# Editing a minibinder against a type 1 glutamine amidotransferase domain-containing protein

The target is a type 1 glutamine amidotransferase domain-containing protein from Actinomycetes.

Target sequence: MTKVLFVVTAATGWTLKDGSVHPTGYWAEELAEPHRLFREAGWGTTIATPGGVAPTLDELSLGVAGGMPKRRKEIRAYLDSIKQELDHPLALDTVDESDYDLVFYPGGHGPMEDLAVDPVSGTLLVRRLDSGQPLALLCHARPPSSPPRATTVPTHSSVAR

Starting binder sequence: RTLRVKKEGNTLIFRSDDHYLILYHNKKTPTSKKIFKEAAKVFLKFFIESYGGKVEFEDDDDFDLEID

The predicted pose of the binder on its target:
């Protein structure tokens, strides 16, 4: 069975450059839709987070920003249908990523808070790149040039800091 | 709305107005190539279903992908 590892943020807040904390987490569509599509393709799925903490949904991802009402409702229903998997992720430091045919990082603002600075994730990424095995990173509304460092760059959009 | 798909060396880059995805692999075994192509098809379907519209291919490796 072909297997995909979803490395998902455990963050509940995103610290902006002014010191304020914005509520965040995983982006519903960016987790749910690839998860559904991989399963439809016959792949096994596994979710891991830093510390094995059950991930928090970014509430904005199922609001108006999340697309058409029918699609948002279908995404919410799908997330409910995989609640057991979401509530019991593996702890990322217990995972051997070489056991997975694909390592996938869904996007959103939460990963910038914890995964971007998490040493376990950083070490995993180095091992994955060195092995040459398949790796996918989904990013939300960002330039393609600097994945971890994009959250600290002073840009026209100060939201990224 | 435009989905752009580009191959740069060992990486496929899917780019739309709201998202981009980097799909990397460098292990060139037949099994690894098959996994990479299957993953690429899944992500292509994700972008088409989510964002629709015109699809532009910027590299000839896209000729190996099959889309429903």
């Amino acid at each position: 069975m072909t297997k995909v590892l979803f490395v998902v943020t455990a963050a509940t807040g995103w610290t902006l450059k002014d010191g304020s904390v914005h509520p965040t987490g995983y982006w519903a569509e960016e987790l749910a839709e690839p998860h559904r599509l991989f399963r439809e393709a016959g792949w096994g799925t596994t979710i891991a987070t830093p510390g094995g903490v059950a991930p928090t949904l970014d509430e904005l991802s199922l609001g108006v920003a999340g697309g058409m009402p029918k699609r948002r409702k279908e995404i919410r229903a799908y997330l409910d249908s995989i609640k057991q998997e979401l509530d019991h992720p593996l702890a990322l430091d217990t995972v051997d990523e070489s056991d997975y045919d694909l390592v996938f990082y869904p996007g959103g603002h939460g990963p910038m808070e914890d995964l971007a600075v998490d040493p376990v994730s950083g070490t995993l990424l180095v091992r994955r790149l060195d092995s040459g095995q398949p790796l996918a990173l989904l990013c939300h509304a960002r330039p393609p040039s600097s994945p971890p460092r994009a959250t600290t760059v002073p840009t026209h959009s100060s939201v990224a800091r | 709305r435009t989905l752009r798909v580009k191959k740069e060396g060992n990486t496929l880059i899917f780019r739309s107005d709201d998202h981009y995805l980097i799909l990397y692999h460098n292990k060139k075994t037949p099994t690894s190539k098959k996994i990479f192509k299957e993953a690429a098809k899944v992500f292509l379907k994700f972008f088409i279903e989510s964002y629709g519209g015109k699809v532009e291919f910027e590299d000839d490796d896209d000729f190996d992908l099959e889309i429903d």

All structures and outcomes here come from comparing computed predictions, not from measurements.

## Design 1: Y20E/F43M

Binder Y20 rests on target C139, and binder F43 sits among target F38, L102, F104 and A136. Predicted affinity is essentially unchanged, so the start remains the running best. Binder E20 keeps the backbone hydrogen bond to target C139, while methionine still reaches target F38 and F104, probably preserving enough hydrophobic contact.

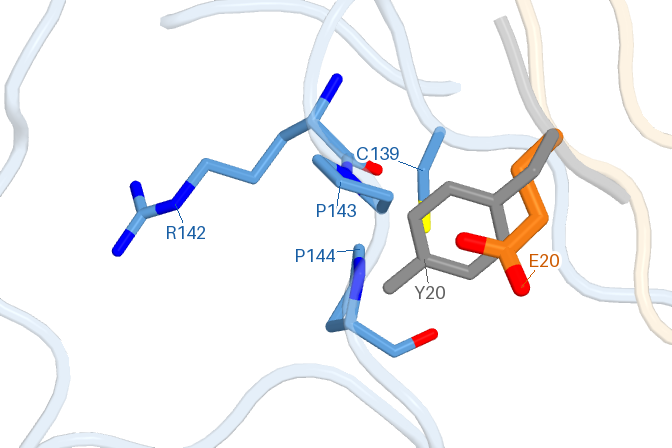
Y20E near target C139 and P143, with the old side chain gray, the new one orange and target residues blue. Here and below, any dashes link polar atoms that lie close in one sampled model; some don't hold up in repeat predictions, and the text doesn't count them.

## Design 2: F43M/E49R

On the binder helix, F43 occupies that hydrophobic patch, and E49 forms a salt bridge with target R36 beside the like-charged E33. The calculation shows no preference. Methionine again touches the patch, while arginine lies near target R36, perhaps exchanging one repulsion for another.

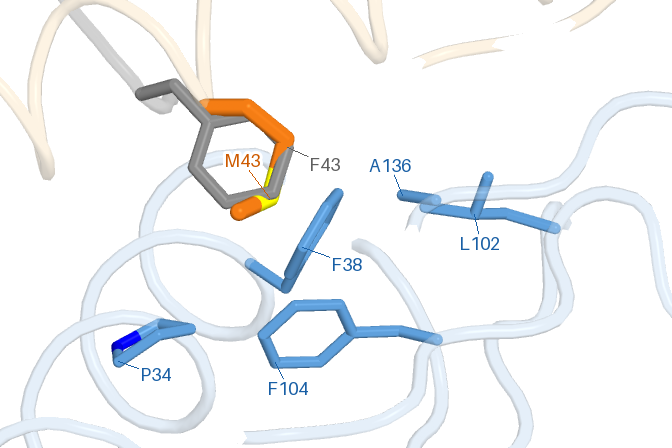
F43M among target P34, F38 and F104.

## Design 3: H19F/F43S/E49Y

Binder H19 hydrogen-bonds to target E30 and H140; binder F43 and E49 meet the patch and target R36, respectively. The design is predicted to bind more weakly. Phenylalanine retains histidine's packing without its hydrogen bonds, and serine loses the patch. Either loss could outweigh tyrosine's packing against target E33 and R71.

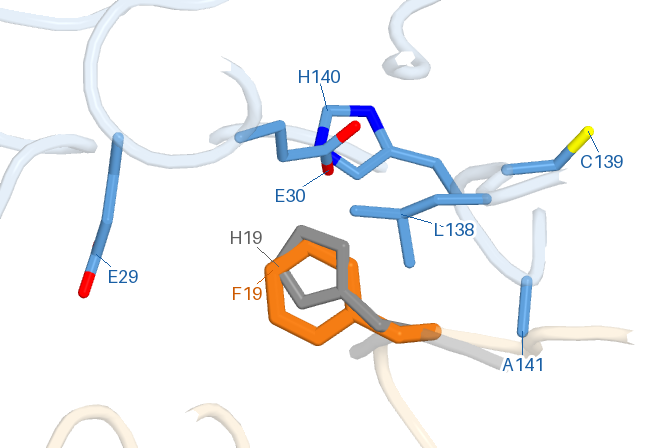
H19F beside target E30, L138 and H140.

## Design 4: D18W/L23Y/V42G

Binder D18 pairs with the backbone of target A141, binder L23 touches target A136, and binder V42 covers target L37 and F38. Predicted affinity is far lower. Both new rings add contacts, but glycine only grazes target L37. Removing that side chain may expose hydrophobic surface and loosen the helix, although its effect is not isolated.

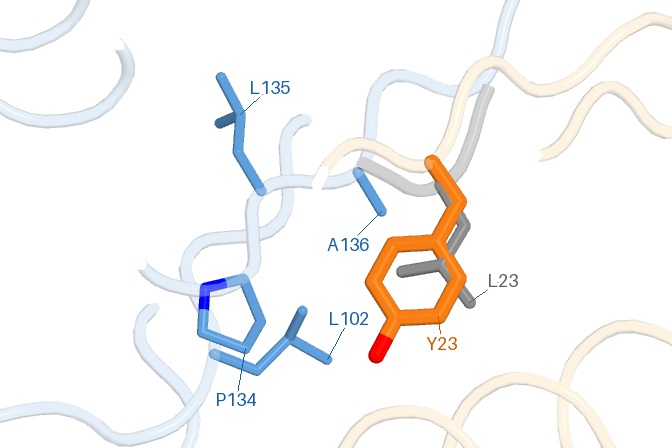
L23Y against target L102, P134, L135 and A136.

## Design 5: R15A/E49N

Binder R15 has no lasting target contact, while binder E49 pairs with target R36. The calculation neither favors nor disfavors the edits. Alanine stays off the interface, and asparagine hydrogen-bonds to target E33, plausibly offsetting the lost salt bridge.

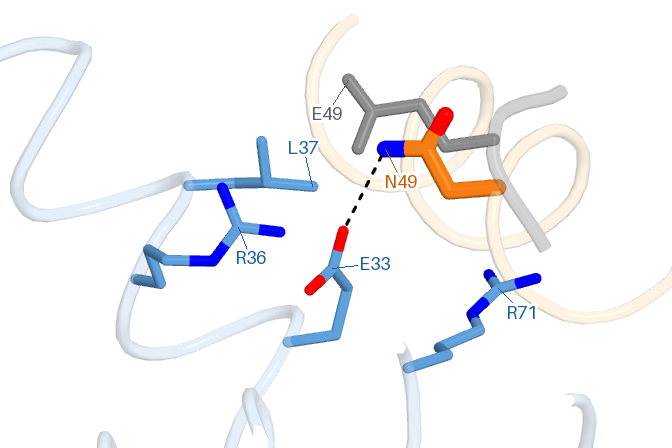
E49N near target E33 and R36.

## Design 6: Y20F/F46Y

Binder Y20 touches target C139, and binder F46 lies against target E29, E33, P34 and L138. Predicted binding stays about level. Both rings keep their packing. The new hydroxyl bonds to target E29, perhaps only repaying the cost of displacing water.

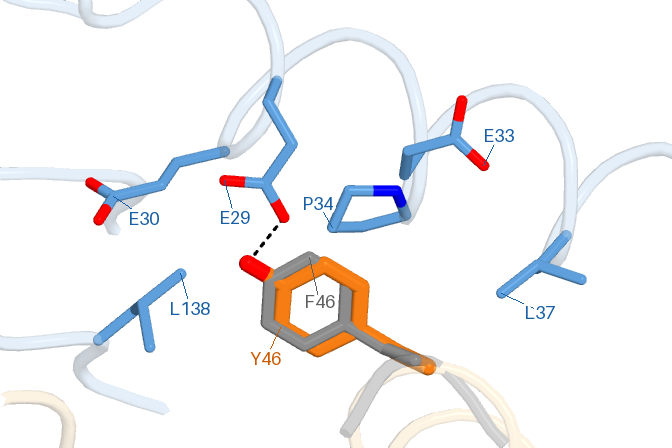
F46Y among target E29, E33, P34 and L138.

## Design 7: L23T/F43I

Binder L23 and F43 both touch target A136, with the phenylalanine extending across the patch. The pair is strongly disfavored by the calculation. Threonine still meets A136, but isoleucine merely brushes it, and binder Y24 and H25 lose contacts. Isoleucine's shorter, branched shape probably cannot reach where methionine does; polar threonine may also contribute.

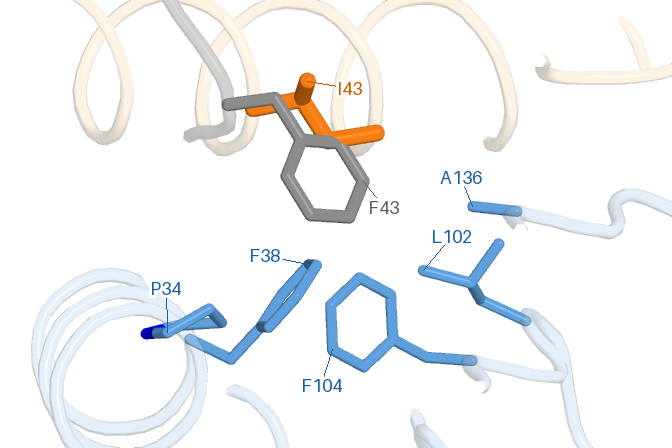
F43I with target F38, F104 and A136.

## Design 8: N26L/E49L

Binder N26 bonds through its backbone to target G132, and binder E49 pairs with target R36. There is no clear change in predicted affinity. Binder L26 adds packing against target L129 and G132, and binder L49 against target L37. Contacts lost at binder Y24 and H25 may cancel these gains.

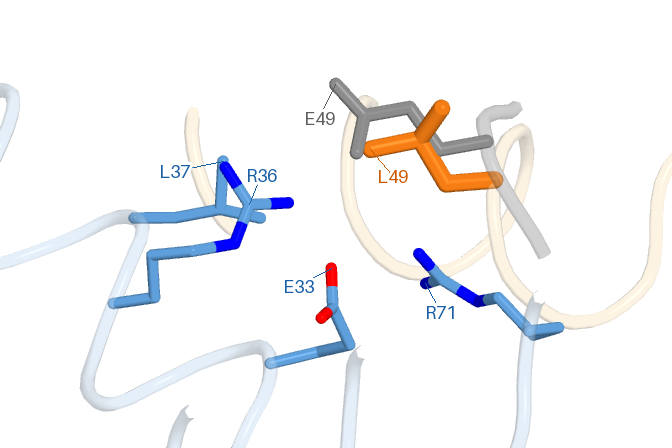
E49L near target E33, R36 and L37.

## Design 9: Y20H/Y24E/F46Y

Binder Y20 touches target C139, and binder F46 lies by target E29 and P34. Binder Y24 contacts target L129 and G132, hydrogen-bonding to the former's backbone. Modelled affinity is about the same. Histidine keeps its contacts and tyrosine again bonds to target E29. Glutamate retains only the backbone bond to target L135, suggesting that strand pairing matters more here than the side chain.

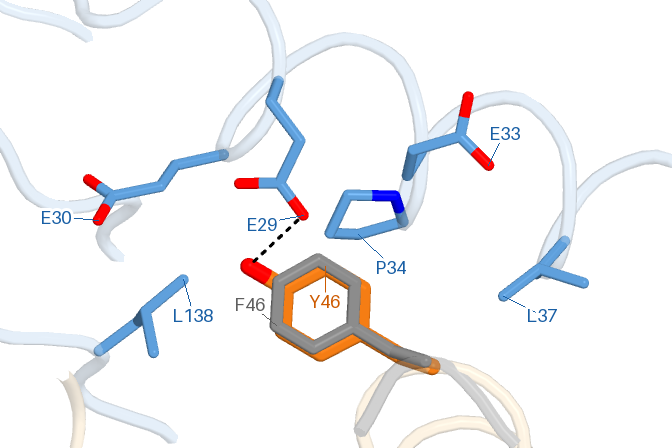
F46Y beside target E29, P34 and L138.

## Design 10: I35K/E49R

Binder I35 sits against target T2, D101 and P134, and binder E49 near target E33 and R36. The calculation rates this level with the start, still the running best. Lysine hydrogen-bonds to target T2, and arginine now forms salt bridges with target E33 and E40. Competition from water may limit their value.

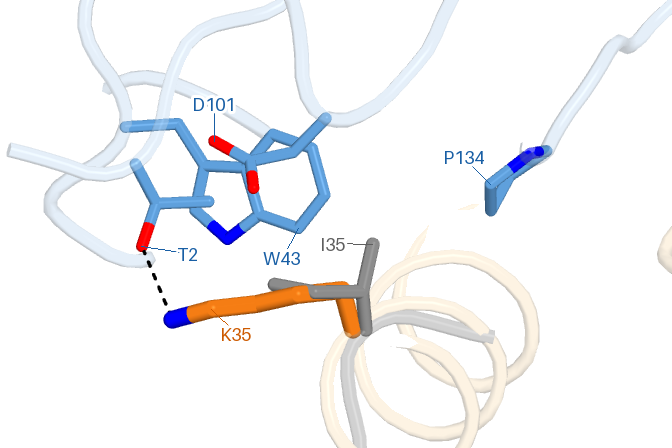
I35K near target T2, D101 and P134.

## Design 11: Y20T/N26K

Binder Y20 and N26 make backbone bonds to target C139 and G132, respectively, and the ring also rests on C139. This design is predicted to bind more tightly and becomes the running best, carrying both edits forward. Both bonds survive, lysine adds packing against target G132, and binder Y24 gains packing against target L135. Threonine gives up the ring's contact but suits β-strands, so it may steady the pairing. Neither edit is tested alone.

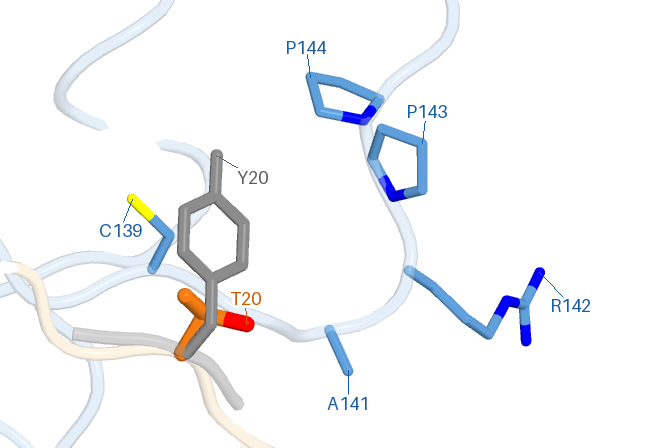
Y20T near target C139, A141 and P143.

## Design 12: I22L/H25R/V42I

Binder I22 pairs with the backbone of target L137, binder H25 touches target P134, and binder V42 covers target L37 and F38. Predicted affinity is higher, and all three edits join the running best. Leucine keeps the backbone bond, while arginine only skims target G132. Isoleucine retains valine's contacts and extends to target A41 and W43. That wider hydrophobic coverage is a plausible cause, though the edits are not separated.

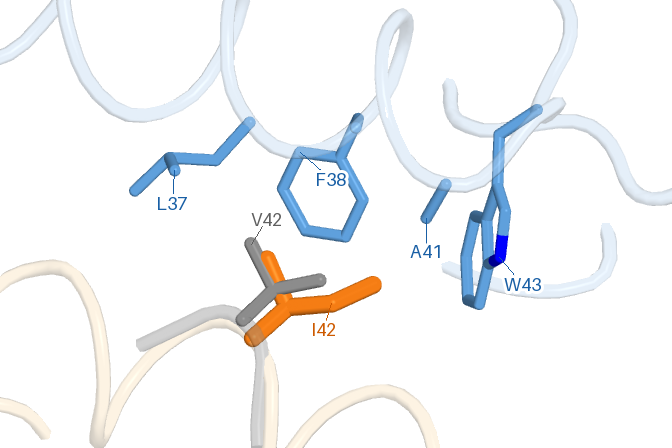
V42I against target L37, F38, A41 and W43.

## Design 13: L22M/K27R/F43W

Binder L22 and K27 make backbone bonds to target L137 and G132, respectively; binder F43 touches target F38, F104 and A136. Much weaker binding is predicted. The backbone bonds persist, but tryptophan leaves the patch for target P34 and L138, which binder F46 loses. The larger ring seems to fit poorly and displace its neighbor.

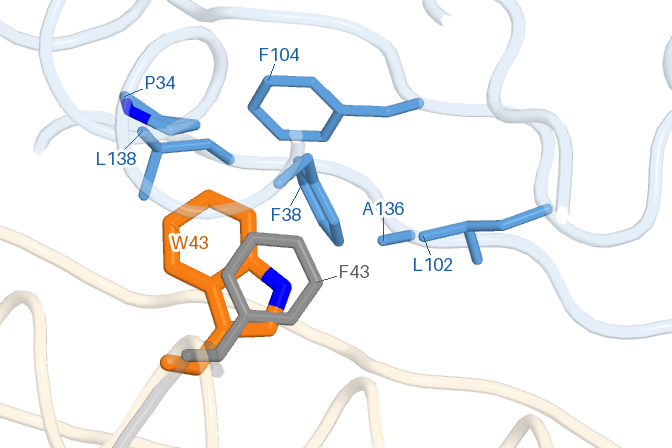
F43W with target P34, F38, F104 and L138.

## Design 14: K26V/K27H/E38D

Binder K26 and K27 both hold target G132, while binder E38 lightly brushes target T2 and W43. The calculation disfavors the design. The G132 contacts remain, and histidine adds a hydrogen bond to the backbone of target S131, so the contacts do not explain the decline.

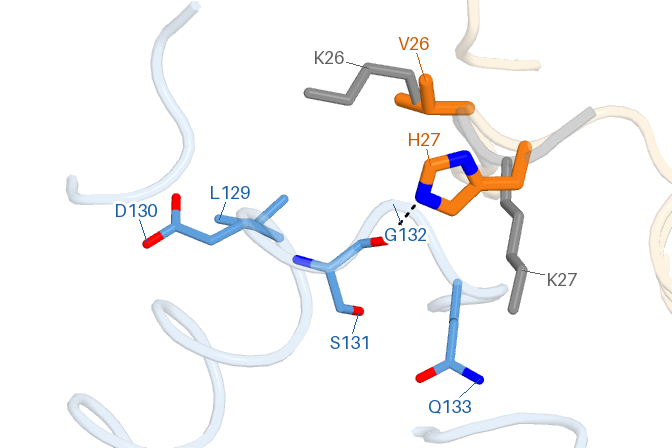
K26V/K27H beside target S131, G132 and Q133.

## Design 15: D18E/S32V

Binder D18 bonds to the backbone of target A141, and binder S32 grazes target G132 and P134. Predicted affinity holds steady, and neither edit is kept. The backbone bond survives, and valine gains target P134 as binder I35 loses it, apparently an even trade.

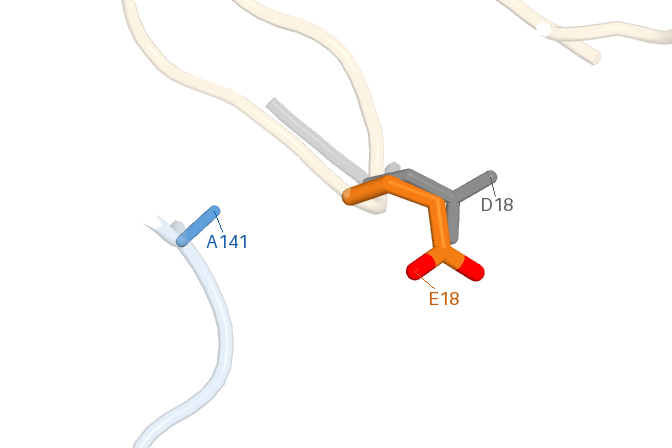
D18E beside target A141.

## Design 16: L21F/I35L/S50A

Binder L21 rests on target L138, binder I35 meets target T2, D101 and P134, and binder S50 skims target E29 and R71. The calculation heavily disfavors this combination. Phenylalanine spreads onto target A136 and L137, but binder L35 misses target P134 and binder I42 loses target W43. The ring may wedge the helix out of position, though the other edits could share responsibility.

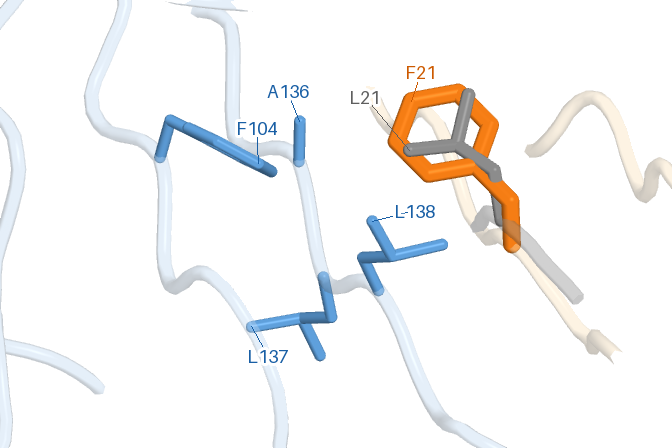
L21F against target A136, L137 and L138.

## Design 17: T31K/S50T

Binder T31 makes no consistent target contact, and binder S50 lies at the edge of target E29 and R71. Predicted binding is comparable, so the running best stands. Lysine forms a salt bridge with target D101, and threonine meets target E29. These additions may be too peripheral to help, or offset by binder H19 losing target L138.

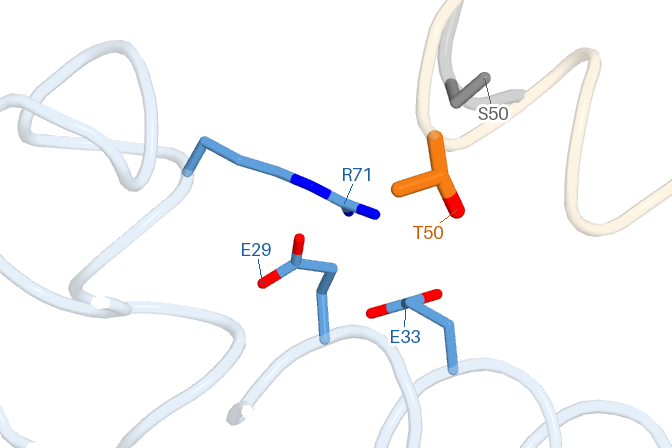
S50T near target E29, E33 and R71.

## What the predictions favor

The overall best is design 12, which carries Y20T/I22L/H25R/N26K/V42I. Its interface is confidently modelled, and its predicted affinity is higher than the start's.

Final binder sequence: RTLRVKKEGNTLIFRSDDHTLLLYRKKKTPTSKKIFKEAAKIFLKFFIESYGGKVEFEDDDDFDLEID

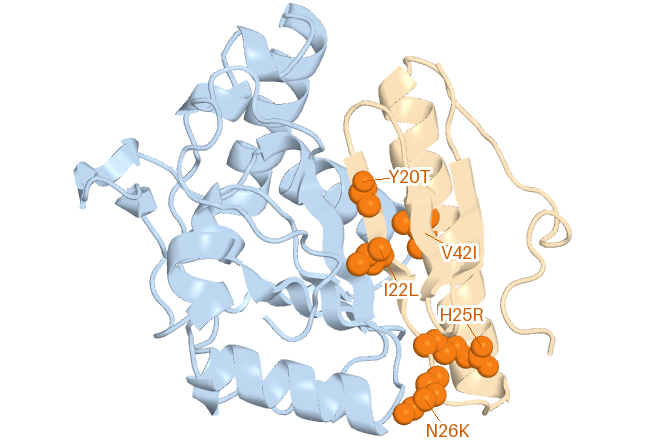
The final complex, with the target pale blue, the binder pale orange and side chains that differ from the start as orange spheres.

The predictions favor a binder whose backbone at positions 18, 20, 22 and 24 pairs with target A141, C139, L137 and L135, followed by a loop holding target G132. Side chains at these pairing positions appear fairly permissive, and threonine at 20 with lysine at 26 is favored. Between them, the best design retains hydrogen-bonding H19 and the moderately sized hydrophobic L21 and L23.

On the binder helix, the predictions favor hydrophobic side chains of matching shape: isoleucine at 42 across target L37, F38, A41 and W43; phenylalanine at 43, with methionine tolerated; and phenylalanine or tyrosine at 46. Extra polar contacts from binder positions 31, 35 and 49 bring no evident predicted gain.

The binder substitutions to avoid, each seen only in combination, are glycine at 42; serine, isoleucine or tryptophan at 43; phenylalanine at 19 or 21; and tyrosine or threonine at 23. K26V/K27H/E38D is also disfavored by the calculation.